Side-chain recognition of ribosomal protein bS16 by a minibinder

The target is small ribosomal subunit protein bS16 from Chloroflexota.

Target sequence: MVRIRLARVGLKKQPTYRIVVTDKRNQRDGKPMEIIGHYNPRTRPDTDVVDEARALYWLSVGAQASEAVESIFKRTGTLDRFARLKSKEATLEELVAEWESEERELPDPRTNYPAPAAGESKQKAREAARVAAEEAALTEAE

Starting binder sequence: SEREEAFERFLELLRELYKRRGKLSEAEIERKIRVARRMFKNYIRSGGIDLAEFMDFVASMFQQ

Folding the sequences together gives this model.
Amino acid sequence: MVRIRLARVGLKKQPTYRIVVTDKRNQRDGKPMEIIGHYNPRTRPDTDVVDEARALYWLSVGAQASEAVESIFKRTGTLDRFARLKSKEATLEELVAEWESEERELPDPRTNYPAPAAGESKQKAREAARVAAEEAALTEAE
Amino acid sequence: SEREEAFERFLELLRELYKRRGKLSEAEIERKIRVARRMFKNYIRSGGIDLAEFMDFVASMFQQ
């Protein structure tokens, strides 16, 4: 049985999640079959990031999404696209092309939610990008 | 923006790393790059403030 569920990453006090595809019968070392998304419930709006091509593929072959993942897929429009796939209104390739070309309009976080501390969000992003670039360079050197 | 520039540099590093490793075809690498850019737009627009965690997720997509 193939399932789509959330896997916690990060520290217990600061949970973020990956959306993962698993097969409960044949997990060799606990690794998921595929990682298809990122979910951060600490942001407003929630960070819902889904690789639609892979999500639609797994759904099409019968993978079962958990209740939490279904809620994410509802917000991202993935369930609506899957319904169109099931009813044969569109092919997988057409739905993926639609998703790739889509410009998603989300509310400005500062408008709809308490903003991060003033002046910190942009500076933190710049520092995180520097750190990530340094970490990627170190990985390459290996 | 500066975050976009940083993310594009990160993607270029991943492209070169996995191109040298040879386990993924160039077409698959470019697909993952295209998908990563698409998801980055959603990440930024949905209030993503922890770019390092998002970049780790993107890197994990290439490790599959």

All structures and binding outcomes here are computed predictions, not measurements.

M39K with S60H in the binder produces looser predicted binding than the starting design, which remains the incumbent. Met39, in the binder's second helix, lies against target Val49, Val50, Asp51 and Trp99, while Ser60 only grazes target Arg18 and Ile35. The variant cannot be placed reliably. Burying a lysine charge among mostly nonpolar neighbours is a plausible cost, though the histidine may contribute.

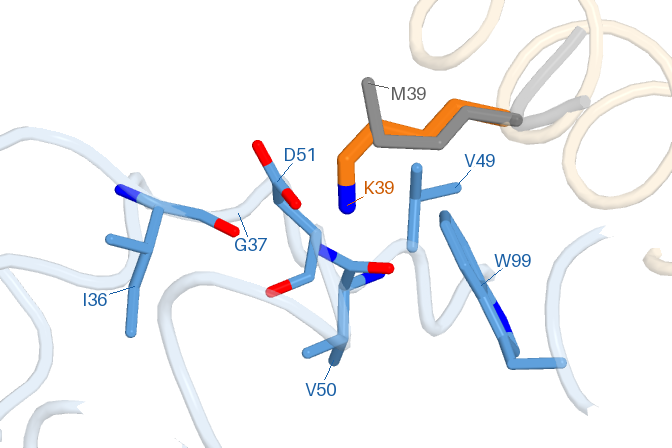
M39K is overlaid on the earlier pose near target Val49, Val50, Asp51 and Trp99, with the old side chain gray, the new one orange and target residues blue. Here and below, any dashes link polar atoms that lie close in one sampled model; some don't hold up in repeat predictions, and the text doesn't count them.

After R38D and Q64N, the binder is predicted to bind more loosely. Its Arg38 rests on target Trp99 and Glu100, hydrogen-bonds to the Trp99 backbone and forms a salt bridge with Glu102. Its terminal Gln64 hydrogen-bonds to the backbone of target Ile35. No dependable pose emerges, but aspartate would face like charges, and the shorter asparagine might fall short of its partner.

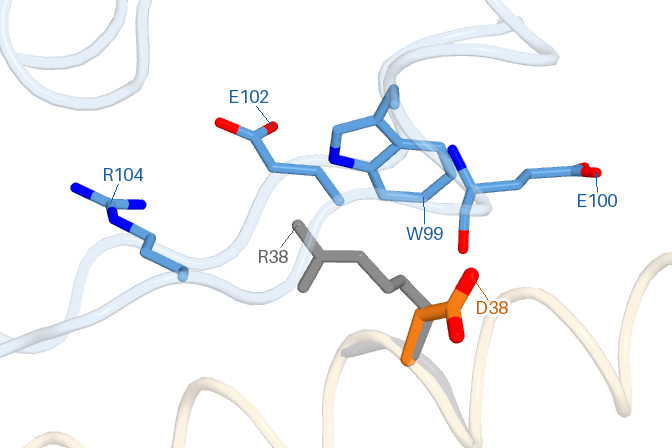
R38D is overlaid on the earlier pose near target Trp99, Glu100 and Glu102.

Predicted affinity following F57Q decreases relative to the incumbent. Phe57, in the binder's third helix, covers the target strand from Ile35 to His38. The new binding arrangement is uncertain, but this lone mutation suggests that a flexible amide replaces a broad aromatic face poorly.

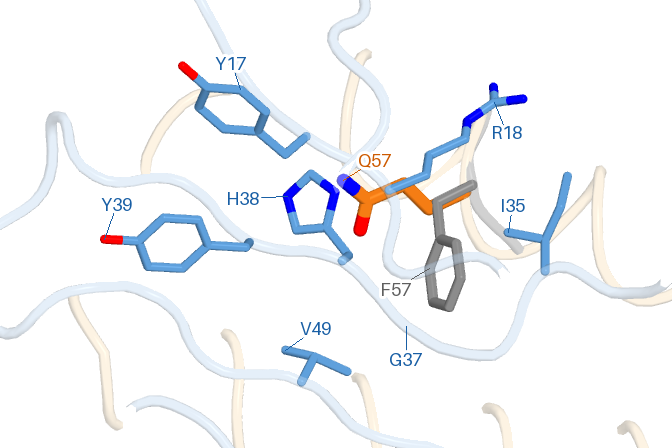
F57Q is overlaid on the earlier pose near target Ile35, Gly37 and His38.

If E2D and A52Y are made, binding is expected to be comparable, and the incumbent stays. Glu2, in the binder's first helix, touches target Arg126. In the shifted pose, Asp2 has no lasting partner, and binder position 52 has none as either alanine or tyrosine. The lost contact appears to matter little.

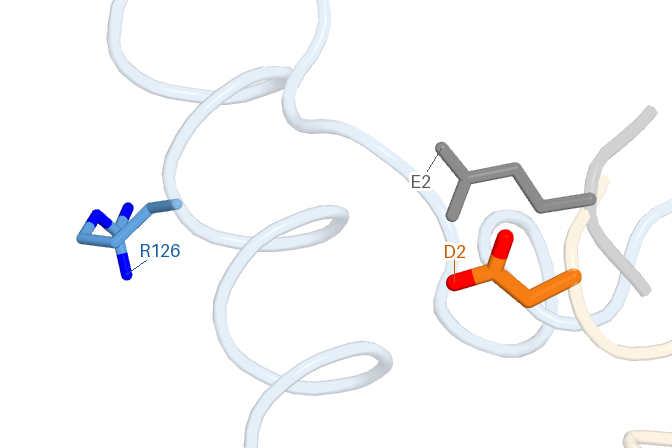
E2D is shown with target Arg126.

Modelled engagement of the target by the variant bearing R45Y and L51I persists about unchanged, and neither mutation is kept. Binder Arg45 skims the target loop around Glu103, and binder Leu51 rests on target Ala129. The variant's placement is uncertain, so contacts cannot explain the tolerance.

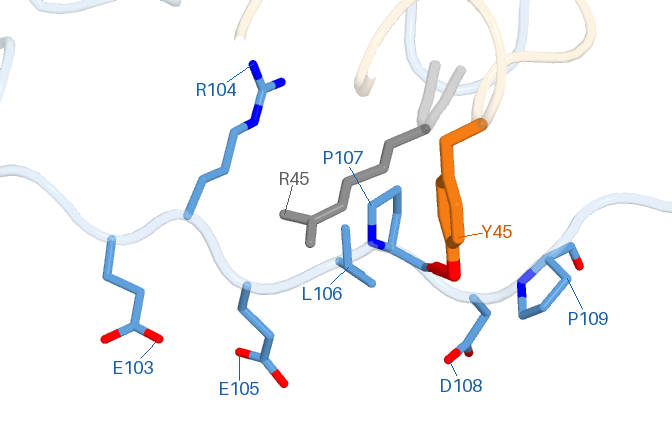
R45Y is shown beside target residues Glu103 to Pro109.

N42Q with Y43F produces tighter predicted binding than the incumbent, and both are carried forward. In the binder's second helix, Asn42 has no steady partner, whereas the longer Gln42 just reaches target Asp48, Val49, Val50 and Trp99. Phe43 keeps the tyrosine's light touch on target Thr47 and Val49 and also brushes His38. As the pose shifts, binder Ile49 meets target Thr43 and binder Phe54 meets target His38, while binder Arg34 loses its salt bridge to target Glu100. Greater reach or removal of the hydroxyl could each improve the fit.

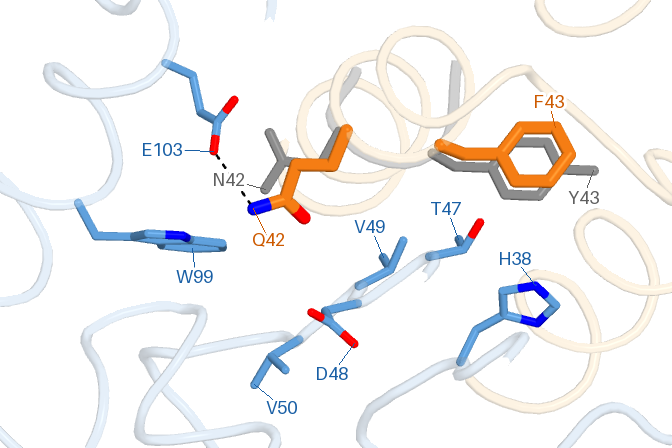
N42Q and Y43F are shown with target His38, Thr47, Val49, Val50 and Trp99.

After A27E and V35A, the binder is predicted to bind far more tightly, and this variant becomes the incumbent. Both sit in the second helix, where position 27 has no steady target contact before or after. Val35 presses on target Asp51 and Trp99, whereas Ala35 touches only Trp99. The binder resettles, restoring its Arg34 bridge to target Glu100 and giving up the recent Ile49 and Phe54 contacts. A smaller side chain may let the helix seat better, although an indirect effect of Glu27 cannot be excluded.

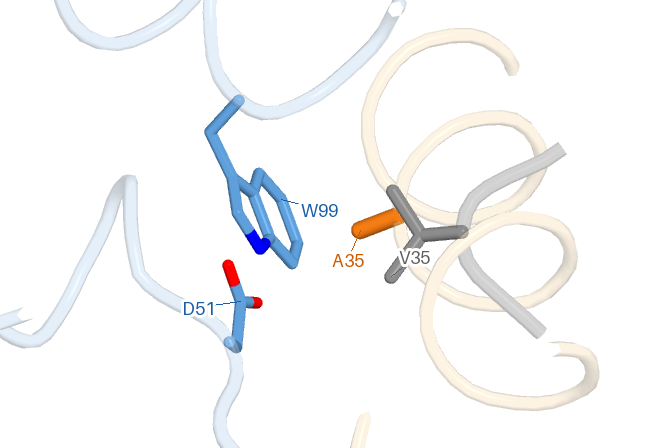
V35A is shown with target Asp51 and Trp99.

Predicted affinity following A35V and D50A decreases, so the incumbent stands. The restored valine still touches target Trp99, but the pose moves and binder Met39 leaves target Val50. In the binder's loop, Asp50 forms a salt bridge with target Lys124, whereas Ala50 merely brushes target Thr16, His38 and Asn40. The result fits a preference for a small residue at 35, but the lost charge pair could also explain it.

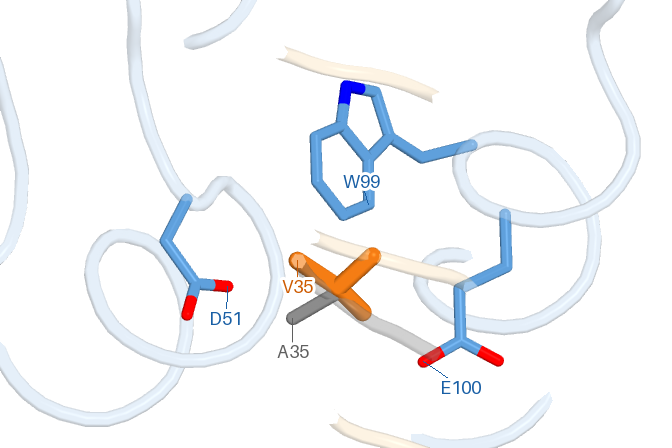
A35V is shown with target Asp51, Trp99 and Glu100.

If L13H and F57Y are made, binding is expected to be comparable, and neither is retained. Position 13, in the binder's first helix, makes no steady target contact in either form. Tyr57 preserves the ring's packing on target Ile35 through His38 and adds a hydrogen bond to the Gly37 backbone. In the shifted pose, binder Ser46 and Asp50 also hydrogen-bond to target Asp46 and Asn40, respectively. Such bonds may only repay the cost of stripping water from polar groups.

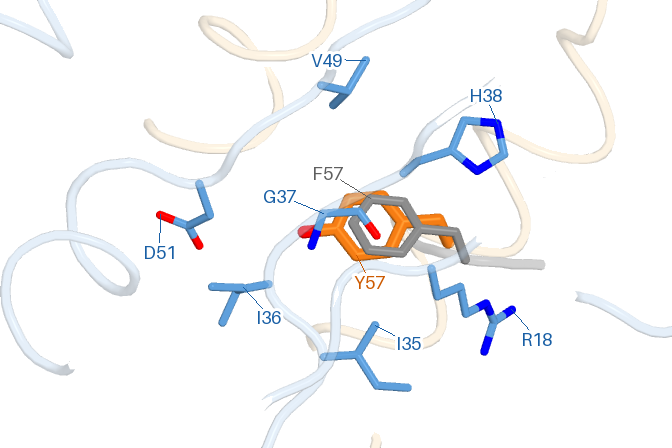
F57Y is shown with target Ile35, Ile36, Gly37 and His38.

Modelled engagement by the F57N variant wanes sharply. Asn57 also hydrogen-bonds to the backbone of target Gly37 and touches Arg18, but the ring's packing along the strand is gone. The binder shifts, and its Met61 gains contact with target Ile35 and Asp51 without making up the loss. The comparison with tyrosine suggests that covering this strand matters more than hydrogen bonding to it.

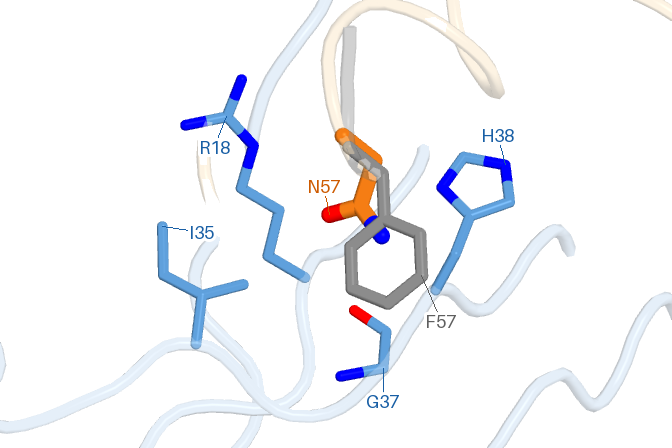
F57N is shown near target Arg18, Ile35, Gly37 and His38, with the old binder overlaid on the new pose.

L13R with F57Y produces predicted binding about equivalent to that of the incumbent, which stays. Arg13, like the leucine it replaces, finds no steady target partner. Tyr57 again covers target Ile35 through His38 and bonds to the Gly37 backbone, supporting the view that the ring does the work and the hydroxyl is merely tolerated.

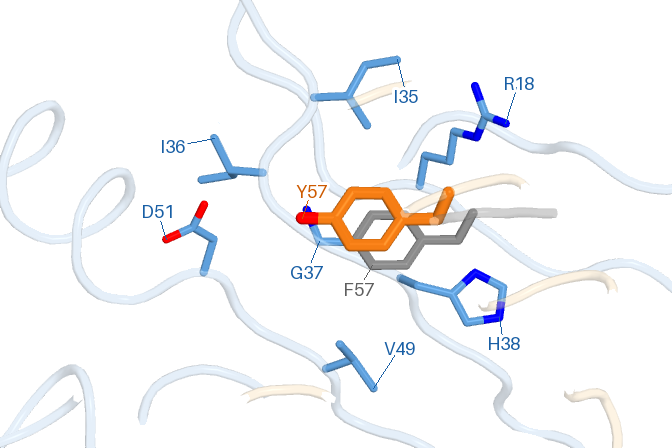
F57Y is shown with target Arg18, Ile35 through His38, and Val49.

After R34I and F57L, the binder is expected to bind much more loosely. Ile34 cannot reproduce the arginine's salt bridge and scarcely reaches target Glu100, and in the altered pose binder Arg38 loses its bridge to target Glu102. Leu57 retains target Ile35, Gly37 and His38 but loses Ile36. Weaker charge pairing and the missing flat ring are both plausible causes.

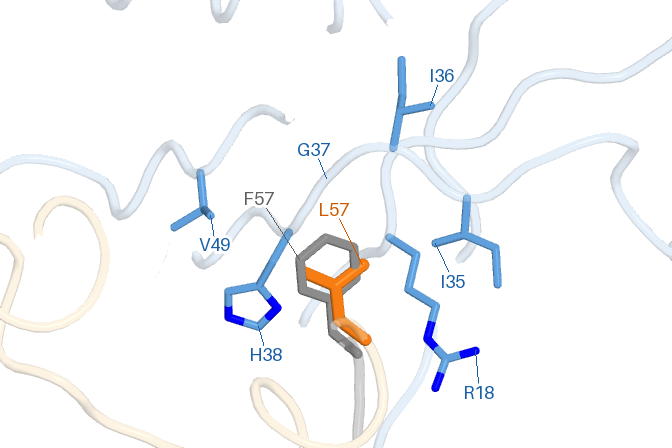
F57L is shown with target Ile35, Ile36, Gly37 and His38.

Predicted affinity following S60E increases, making this variant the incumbent. Ser60, in the binder's third helix, hardly reaches target Arg18 and Ile35, whereas the longer, negatively charged glutamate forms a salt bridge with Arg18. Binder Asp56 gives up its own bridge to that arginine, and the adjusted pose brings binder Glu53 against target Thr16 and His38, with a hydrogen bond to the histidine. The gain may reflect a better-placed charge pair together with these neighbouring contacts.

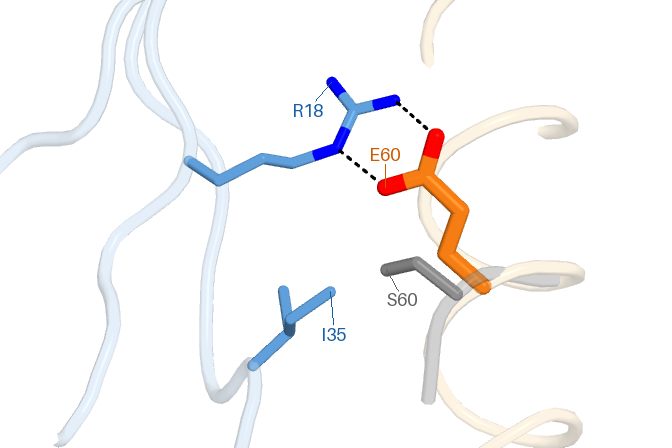
S60E is shown with target Arg18 and Ile35.

If L17W and K41Y are made, binding is predicted to be poorer. Leu17, in the binder's first helix, fits against target Ala137 and Leu138, but the bulkier tryptophan only grazes Ala136. In the second helix, Tyr41 replaces the lysine's salt bridge to target Glu103 with a glancing contact. Binder Glu53 also loses its hydrogen bond to target His38. Either mutation could be responsible, and neither is kept.

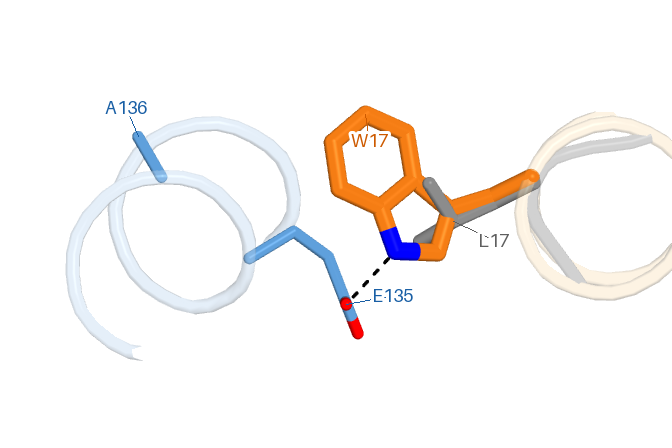
L17W is shown near target Glu135 and Ala136, with the old binder overlaid on the new pose.

Modelled engagement by the R31Y variant falls steeply. Arg31, in the binder's second helix, forms a salt bridge with target Asp51 and lies against Arg54. Tyrosine instead offers Asp51 a hydrogen bond and rests on target Ala53. Farther away, binder Lys41 loses its bridge to target Glu103 and binder Glu53 its hydrogen bond to target His38. A neutral donor seems an inadequate substitute for the positive charge.

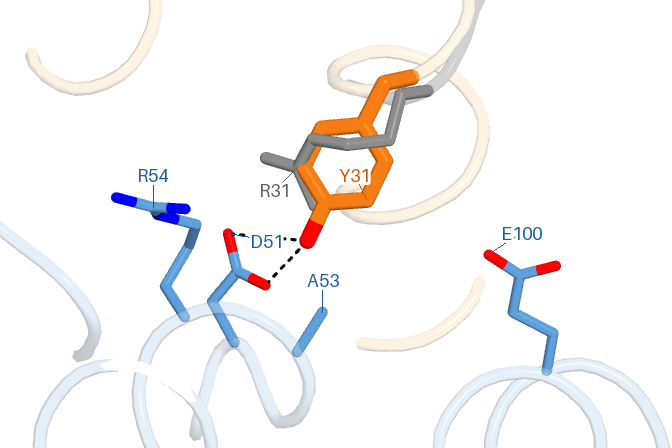
R31Y is shown with target Asp51, Ala53 and Arg54.

R31G with F57M produces far looser predicted binding than the incumbent. Gly31 has no side chain to offer target Asp51 or Arg54. Met57 keeps target Ile35, Gly37 and His38 but loses Arg18, Ile36 and Val49, which the incumbent's phenylalanine also reaches. The pose shifts, and binder Gln42 loses a hydrogen bond to the backbone of target Val50. Both mutations disturb sensitive positions, and their effects cannot be separated.

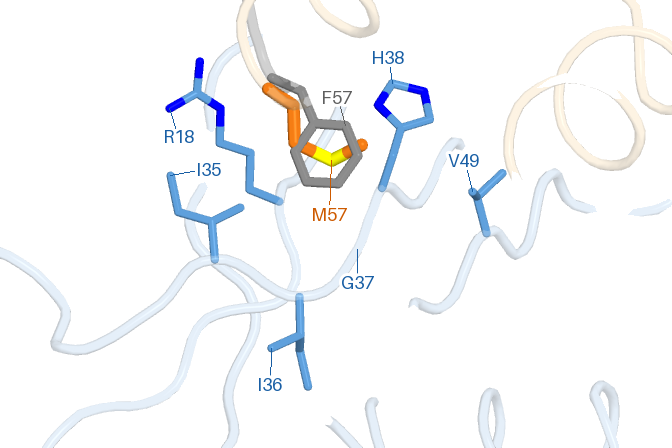
F57M is shown with target Arg18, Ile35 through His38, and Val49.

The best design overall carries A27E, V35A, N42Q, Y43F and S60E. Its interface is modelled with confidence, and its predicted binding is far better than that of the starting design.

Final binder sequence: SEREEAFERFLELLRELYKRRGKLSEEEIERKIRAARRMFKQFIRSGGIDLAEFMDFVAEMFQQ

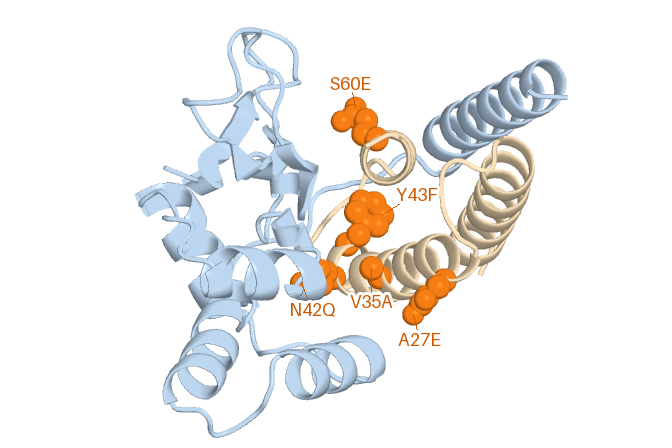
The final complex is shown with the target pale blue, the binder pale orange and the side chains that differ from the start as orange spheres.

The predictions favor an aromatic ring at binder position 57, phenylalanine or tyrosine, across target Ile35 through His38. They also favor arginine at 31 opposite target Asp51 and glutamate at 60 opposite target Arg18. Single mutations support the importance of each of these positions.

Paired mutations suggest the rest. The binder's second helix is predicted to do best with basic residues at 34, 38 and 41 facing target Glu100, Glu102 and Glu103, a small alanine at 35 against target Trp99, and methionine at 39 on target Val49, Val50 and Trp99. Glutamine at 42 and phenylalanine at 43 are favored together, and leucine at 17 suits target Ala137 and Leu138. The predictions discourage removing or reversing the second helix's paired charges, putting a charge at 39, and exchanging the ring at 57 for an amide or aliphatic side chain, even one that gains a hydrogen bond.